# Mutating a minibinder against an Ani s 5-like domain

The target was the SXP/RAL-2 family Ani s 5-like cation-binding domain-containing protein from Onchocercidae.

Target sequence: MKYFILLSIGLVAGITAQQQSGNTQPDSQSIFPPFLANAPDNIKNQYLAVIKDADSKTSKQIEDDLDKLMRTLGGTYLSEHEKLKKAAEEAKANYEKIRQTVVAKLSPAAREADAKMAAIDNNEKLTNRAKAQQIEAIMKSLSAGVRDEIIRAFQNTN

Starting binder: DDEETREFVKKYYFLQFLNIFKSFKKNSDPEEVRLVKWYLLQKFSFQMNLDPEDIEEFIEAMLQ

Predicted structure:
Amino acid sequence: MKYFILLSIGLVAGITAQQQSGNTQPDSQSIFPPFLANAPDNIKNQYLAVIKDADSKTSKQIEDDLDKLMRTLGGTYLSEHEKLKKAAEEAKANYEKIRQTVVAKLSPAAREADAKMAAIDNNEKLTNRAKAQQIEAIMKSLSAGVRDEIIRAFQNTN
Amino acid sequence: DDEETREFVKKYYFLQFLNIFKSFKKNSDPEEVRLVKWYLLQKFSFQMNLDPEDIEEFIEAMLQ
């Protein structure tokens, strides 16, 4: 099932024989943010404890607990954490700009679906699991025509 | 029909990731790009139920 998405988009598996080392996973694919990649195990374990069962927590719960952890650690951990928070806020703002250009082109039915999904994604009182379930329910309700319209509109962005 | 829904969901989120990252990469310094890439991979791997490696390989291919 996972592999069908990669194949359906025509992605050629770029599995090249790479040099292997003990640390073969790239930073971007790690569960740890880049600034924790070389942190001591006790710090990594505290981070893991915060994100344990993340799908059953709200984004606010996770963010608040990470803020407390990083303020306790201080120094570079705190400054890099604040940098990540700023970068994530900028990415969200950039996404919102892109979404607004797409929404302007959508039919009323597609625009309503997008607005409902955006409201769910931005609701900090929902757990990540609840967000996923509610967004999937909306997507399941969409006609093929509305789905095609949405895909085409997001494909034509700059 | 449930298979079509799952394919739509995954294609939708790939497009979101691609649009956000492509624009952000163009306009930001490399360290911010690295942090945002990590952040987006965590978010979208959860939403798509895919390994970050699979998403990253596809996104990098689409940026070329």
């Amino acid at each position: 099932m996972k592999y069908f998405i990669l194949l359906s988009i025509g992605l050629v598996a770029g599995i090249t024989a790479q040099q292997q080392s003990g640390n073969t996973q790239p930073d971007s694919q790690s569960i740890f943010p880049p600034f924790l990649a070389n942190a001591p195990d006790n710090i990594k374990n505290q981070y893991l404890a915060v994100i344990k069962d993340a799908d059953s927590k709200t984004s606010k719960q996770i963010e608040d607990d990470l803020d407390k952890l990083m303020r306790t650690l201080g120094g570079t951990y705190l400054s890099e954490h604040e940098k990540l928070k700023k970068a994530a806020e900028e990415a969200k703002a950039n996404y919102e700009k892109i979404r607004q250009t797409v929404v302007a082109k959508l039919s009323p039915a597609a625009r309503e679906a997008d607005a409902k999904m955006a409201a769910i994604d931005n609701n900090e009182k929902l757990t990540n699991r609840a967000k996923a379930q509610q967004i999937e329910a909306i997507m399941k309700s969409l006609s093929a025509g509305v789905r095609d319209e949405i895909i085409r509109a997001f494909q034509n962005t700059n | 029909d449930d298979e079509e829904t799952r394919e739509f969901v995954k294609k939708y989120y790939f497009l979101q990731f691609l649009n956000i990252f492509k624009s952000f990469k163009k306009n930001s310094d490399p360290e911010e790009v690295r942090l945002v890439k990590w952040y987006l991979l965590q978010k979208f791997s959860f939403q798509m139920n895919l390994d970050p490696e699979d998403i990253e390989e596809f996104i990098e291919a689409m940026l070329q």

All structures and effects on binding were computed, and none was tested experimentally.

## Across the binder's helices

The first mutant, K to F at position 11, R to Q at 34 and F to L at 58, was predicted to bind less tightly than the starting template. In helix 1, F11 kept target I151 and added Q155. In helix 2, however, Q34 lost the salt bridge to target D27, a possible cost.

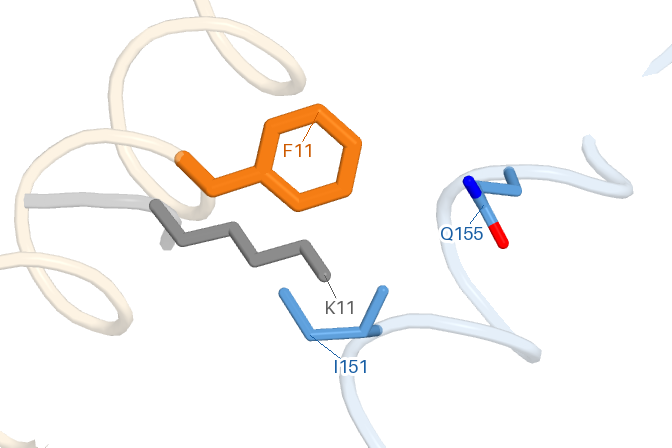
K to F at 11 beside target I151 and Q155, with the old side chain gray, the new one orange and target residues blue. Here and below, any dashes link polar atoms that lie close in one sampled model; the description keeps to bonds found in a majority of the models.

When E to Y at position 4, Y to F at 12 and F to W at 58 were introduced, predicted binding declined. Y4 settled against target R147, F12 kept the tyrosine's partners, and W58 made no lasting contact. The contacts did not explain the decline.

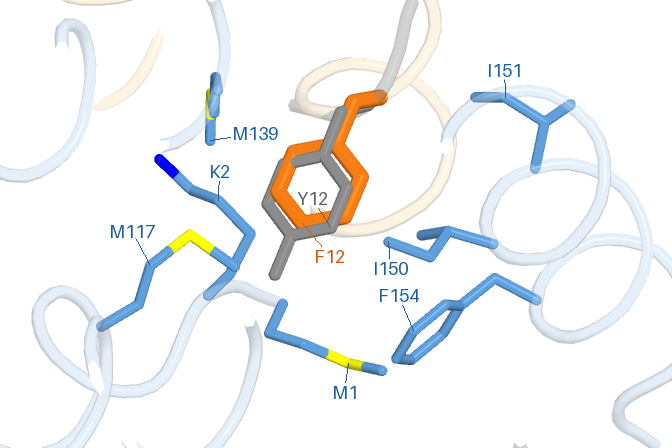
Y to F at 12, near target M139, I150 and F154.

Modeled binding fell after R to H at position 34, Q to V at 42 and F to L at 58. The salt bridge to target D27 went again, and valine could not replace glutamine's hydrogen bond to the target S30 backbone. Those losses perhaps outweighed L58 reaching target I9.

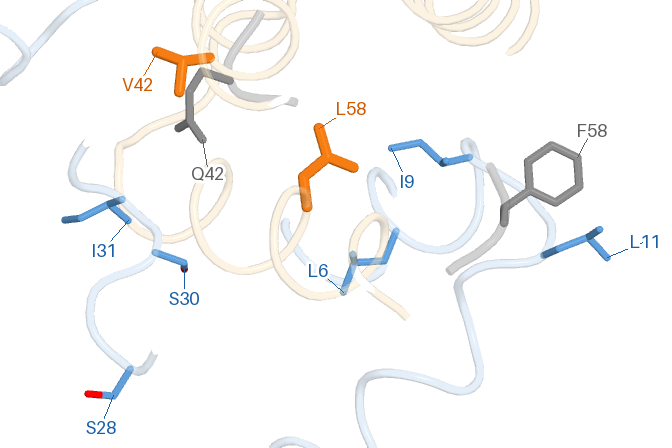
Q to V at 42 and F to L at 58, with target I9, S30 and I31.

The model suggested that Y to F at position 39, K to P at 43 and F to A at 46 lowered affinity. F39 still met target A88, but A46 lost D55. Proline may also have distorted helix 2, whose contacts with target D27 and S28 loosened.

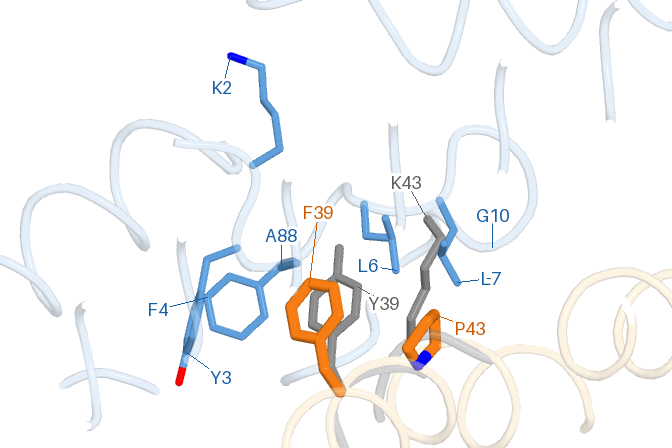
Y to F at 39 and K to P at 43, with target A88 and N-terminal residues.

## Helix 2 and the target's proline loop

The mutant with Q to L at position 47 was predicted to bind more tightly and became the template. Neither side chain held a steady target contact, although binder N19 gained target Y95. The benefit may have been indirect, since leucine favors helices.

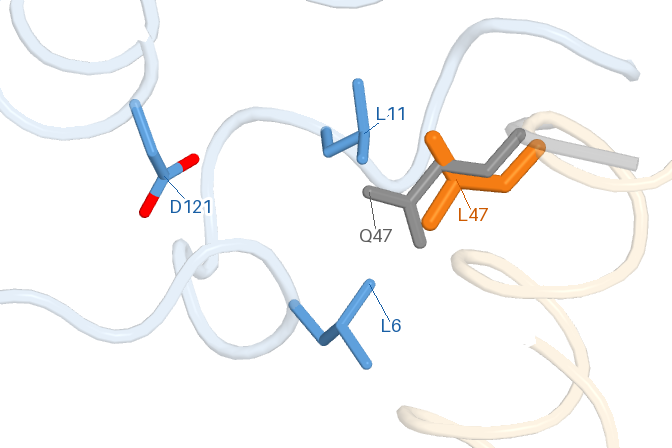
Q to L at 47, with target L6, L11 and D121.

With V to T at position 9, E to D at 32 and W to H at 38, predicted binding improved, and all three were carried forward. The smaller H38 kept its hold on the target's F32–P34 loop and hydrogen-bonded to Y47. D32 escaped a like-charge approach to target E90, while T9 only grazed E136 and M139. The pose also moved, so no single mutation could take the credit.

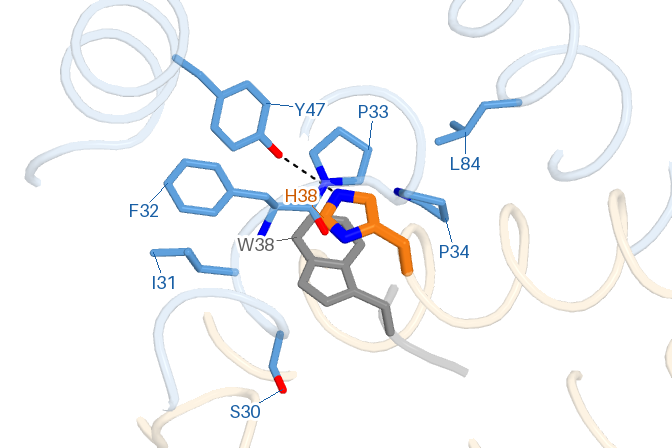
W to H at 38, with target F32, P33, P34 and Y47.

## Positions 19, 38 and 42

Computed binding dropped sharply after E to S at position 7, N to M at 19 and F to R at 58. M19 touched more of the target but lost asparagine's hydrogen bond to the F154 backbone. In helix 3, R58 abandoned target L6 and I9 and may have disturbed the binder's own packing.

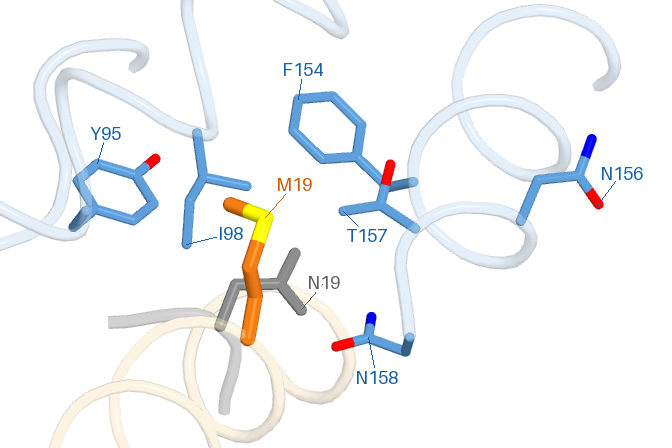
N to M at 19, with target Y95, I98, F154 and N158.

The model put affinity far lower with N to T at position 19, L to W at 35 and H to I at 38. T19 bonded to target N158 instead of F154. Bulky W35 took over the loop contacts, while I38 lost both of histidine's hydrogen bonds. Both substitutions at 19 had now forfeited the same backbone bond, which suggested that it mattered.

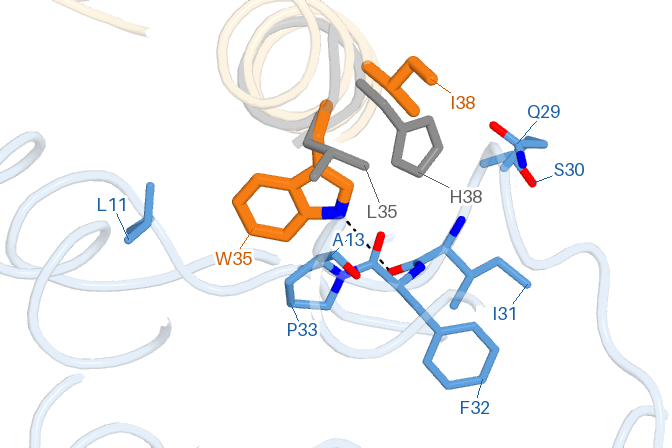
L to W at 35 and H to I at 38 near target S30–P33, with the old binder laid onto the new pose.

The mutant combining K to F at position 10, V to S at 36 and Q to F at 42 was predicted to bind much less tightly. F10 found no steady partner, S36 gave up valine's nonpolar fit against target A87 and A91, and F42 traded a hydrogen bond to target Y47 for contact with I31. Either loss could have contributed.

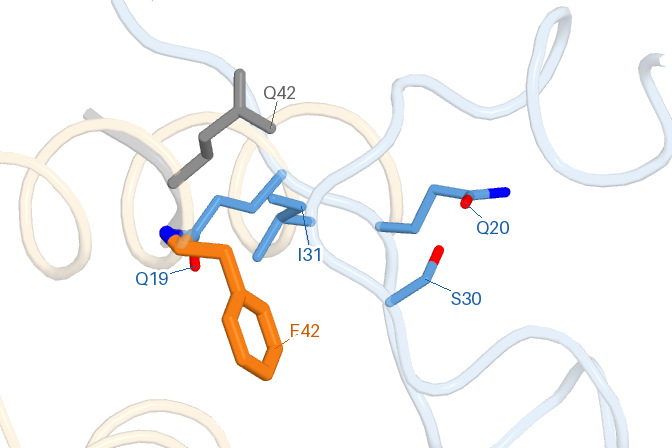
Q to F at 42 near target S30 and I31, with the old binder laid onto the new pose.

## Around positions 8, 16 and 46

When F to L was introduced at positions 8, 46 and 58, predicted binding weakened. Each leucine reached less of the target. L8 lost M139 and I151, L46 kept only A54 from a patch that included I51, I62 and N128, and L58 lost L6 and I9.

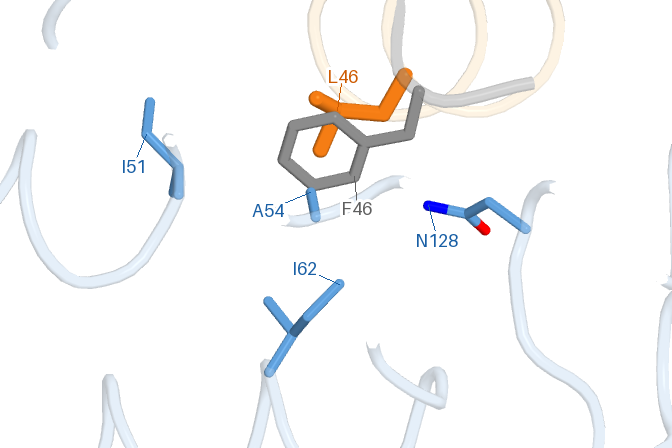
F to L at 46, with target I51, A54, I62 and N128.

Modeled binding was essentially unchanged after Q to N at position 16, and the template stayed. The shorter amide still hydrogen-bonded to target Y95, apparently enough to offset its reduced packing.

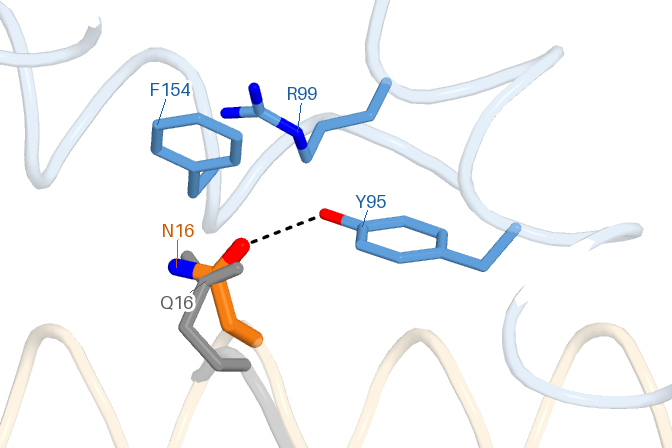
Q to N at 16, with target Y95, R99 and F154.

The model suggested lower affinity for K to W at position 10, E to K at 31 and F to L at 46. W10 gained target I5 and I9, but L46 again kept only A54. The charge reversal at 31 removed a repulsion with target E80 but also a salt bridge to K83, possibly a poor exchange.

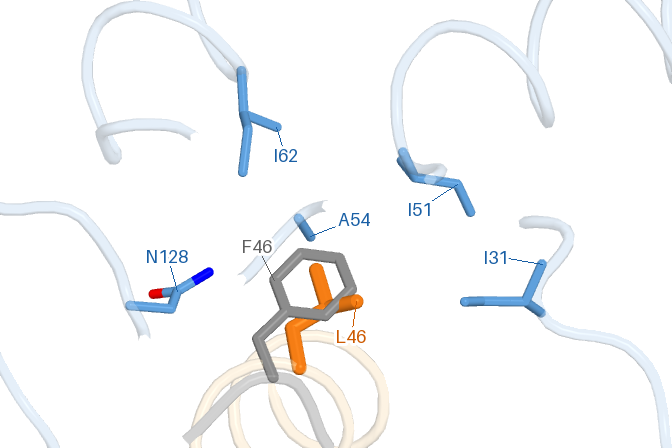
F to L at 46, with target I31, I51, A54, I62 and N128.

The mutant with F to S at position 46, P to E at 52 and F to L at 58 was predicted to bind about as tightly as the template and was not kept. S46 replaced the ring's packing with a hydrogen bond to target N128, while E52 and L58 lost their contacts. Neither phenylalanine therefore seemed indispensable, which cautioned against blaming them for the earlier declines.

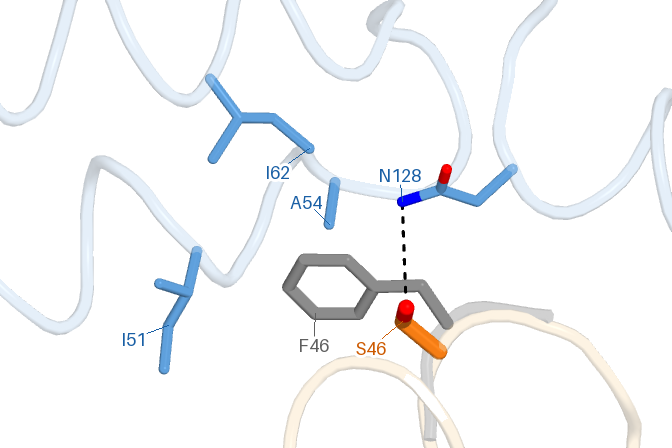
F to S at 46, with target I51, A54, I62 and N128.

## The face of helix 1

With T to A at position 5, Y to W at 12 and Q to N at 16, predicted binding improved, giving a new template. W12 hydrogen-bonded to target D114 and added A118 and I135 to its contacts with M117, M139 and F154. N16 now bonded to both Y95 and R99 on the target, while A5 kept only K140. Since N16 alone had been neutral, the indole, which pairs a broad nonpolar face with a hydrogen-bond donor, was a plausible but unisolated contributor.

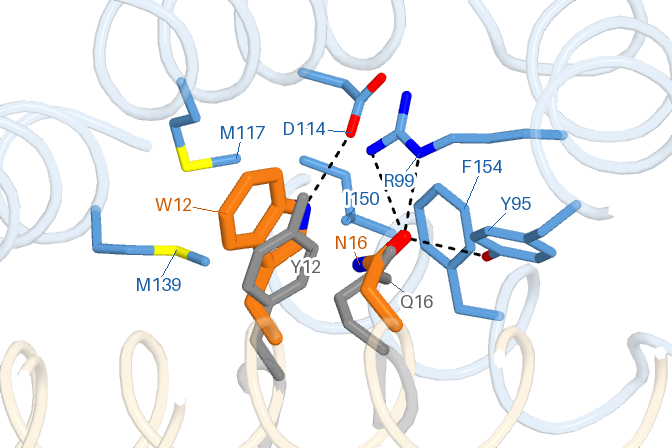
Y to W at 12 and Q to N at 16, with target Y95, R99, D114, M117, M139 and F154.

Computed binding fell steeply after R to K at position 6, F to V at 8 and W to V at 12. K6 lost the salt bridge to target E136, though V8 kept its partners. V12 retained only target M139, probably leaving the tryptophan's site underfilled.

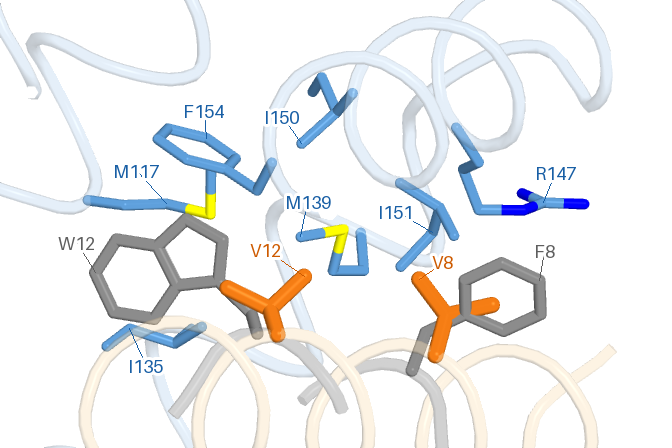
W to V at 12 and F to V at 8, with target M117, I135, M139, I151 and F154.

The model left affinity much lower after Y to K at position 13, F to N at 24 and E to K at 56. K13 formed a salt bridge with target D121 but lost I135, N24 lost target A87 and E90, and K56 stayed clear. The new charge pair apparently could not replace the packing of two rings.

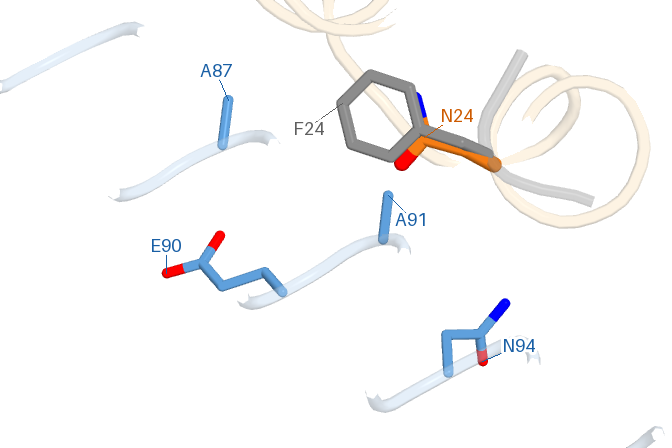
F to N at 24, with target A87, E90, A91 and N94.

## What the target favors

The best design was the template carrying A5, T9, W12, N16, D32, H38 and L47, and it was predicted to bind far better than the starting binder.

Final binder: DDEEAREFTKKWYFLNFLNIFKSFKKNSDPEDVRLVKHYLLQKFSFLMNLDPEDIEEFIEAMLQ

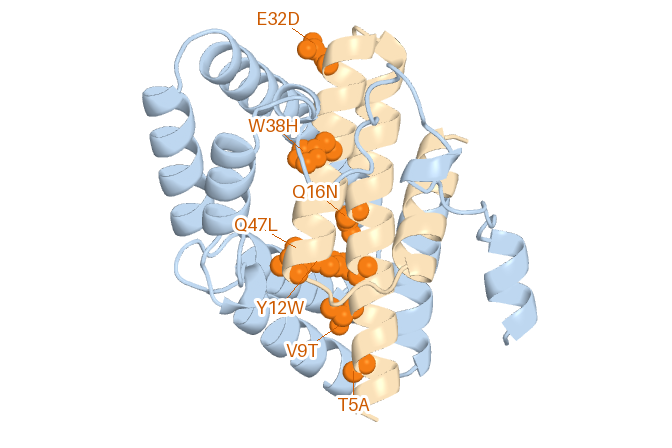
The final complex, with the target pale blue, the binder pale orange and mutated side chains as orange spheres.

Most mutations came in groups, so preferences at single positions remain inferences. Along helix 1, the predictions favor aromatic side chains: F8 against target M139 and I151, W12 between target D114, M117, I135 and F154, Y13 at target D121 and I135, and F24 over target A87 and A91. Beside these, they favor amides at 16 and 19 that bond to target Y95, R99 and the F154 backbone.

Along helix 2, they favor nonpolar L35 and V36 against target L84 and A87, leucine at 47, and H38 and Q42 at the target's I31–P34 loop and Y47. Complementary charges, such as R6 facing target E136 and acids at 31 and 32 facing target K83, complete the interface, while position 46 appears more flexible. The predictions argue against shrinking the helix 1 aromatics, trading hydrogen bonds at 19, 38 or 42 for nonpolar contact, and putting proline in helix 2.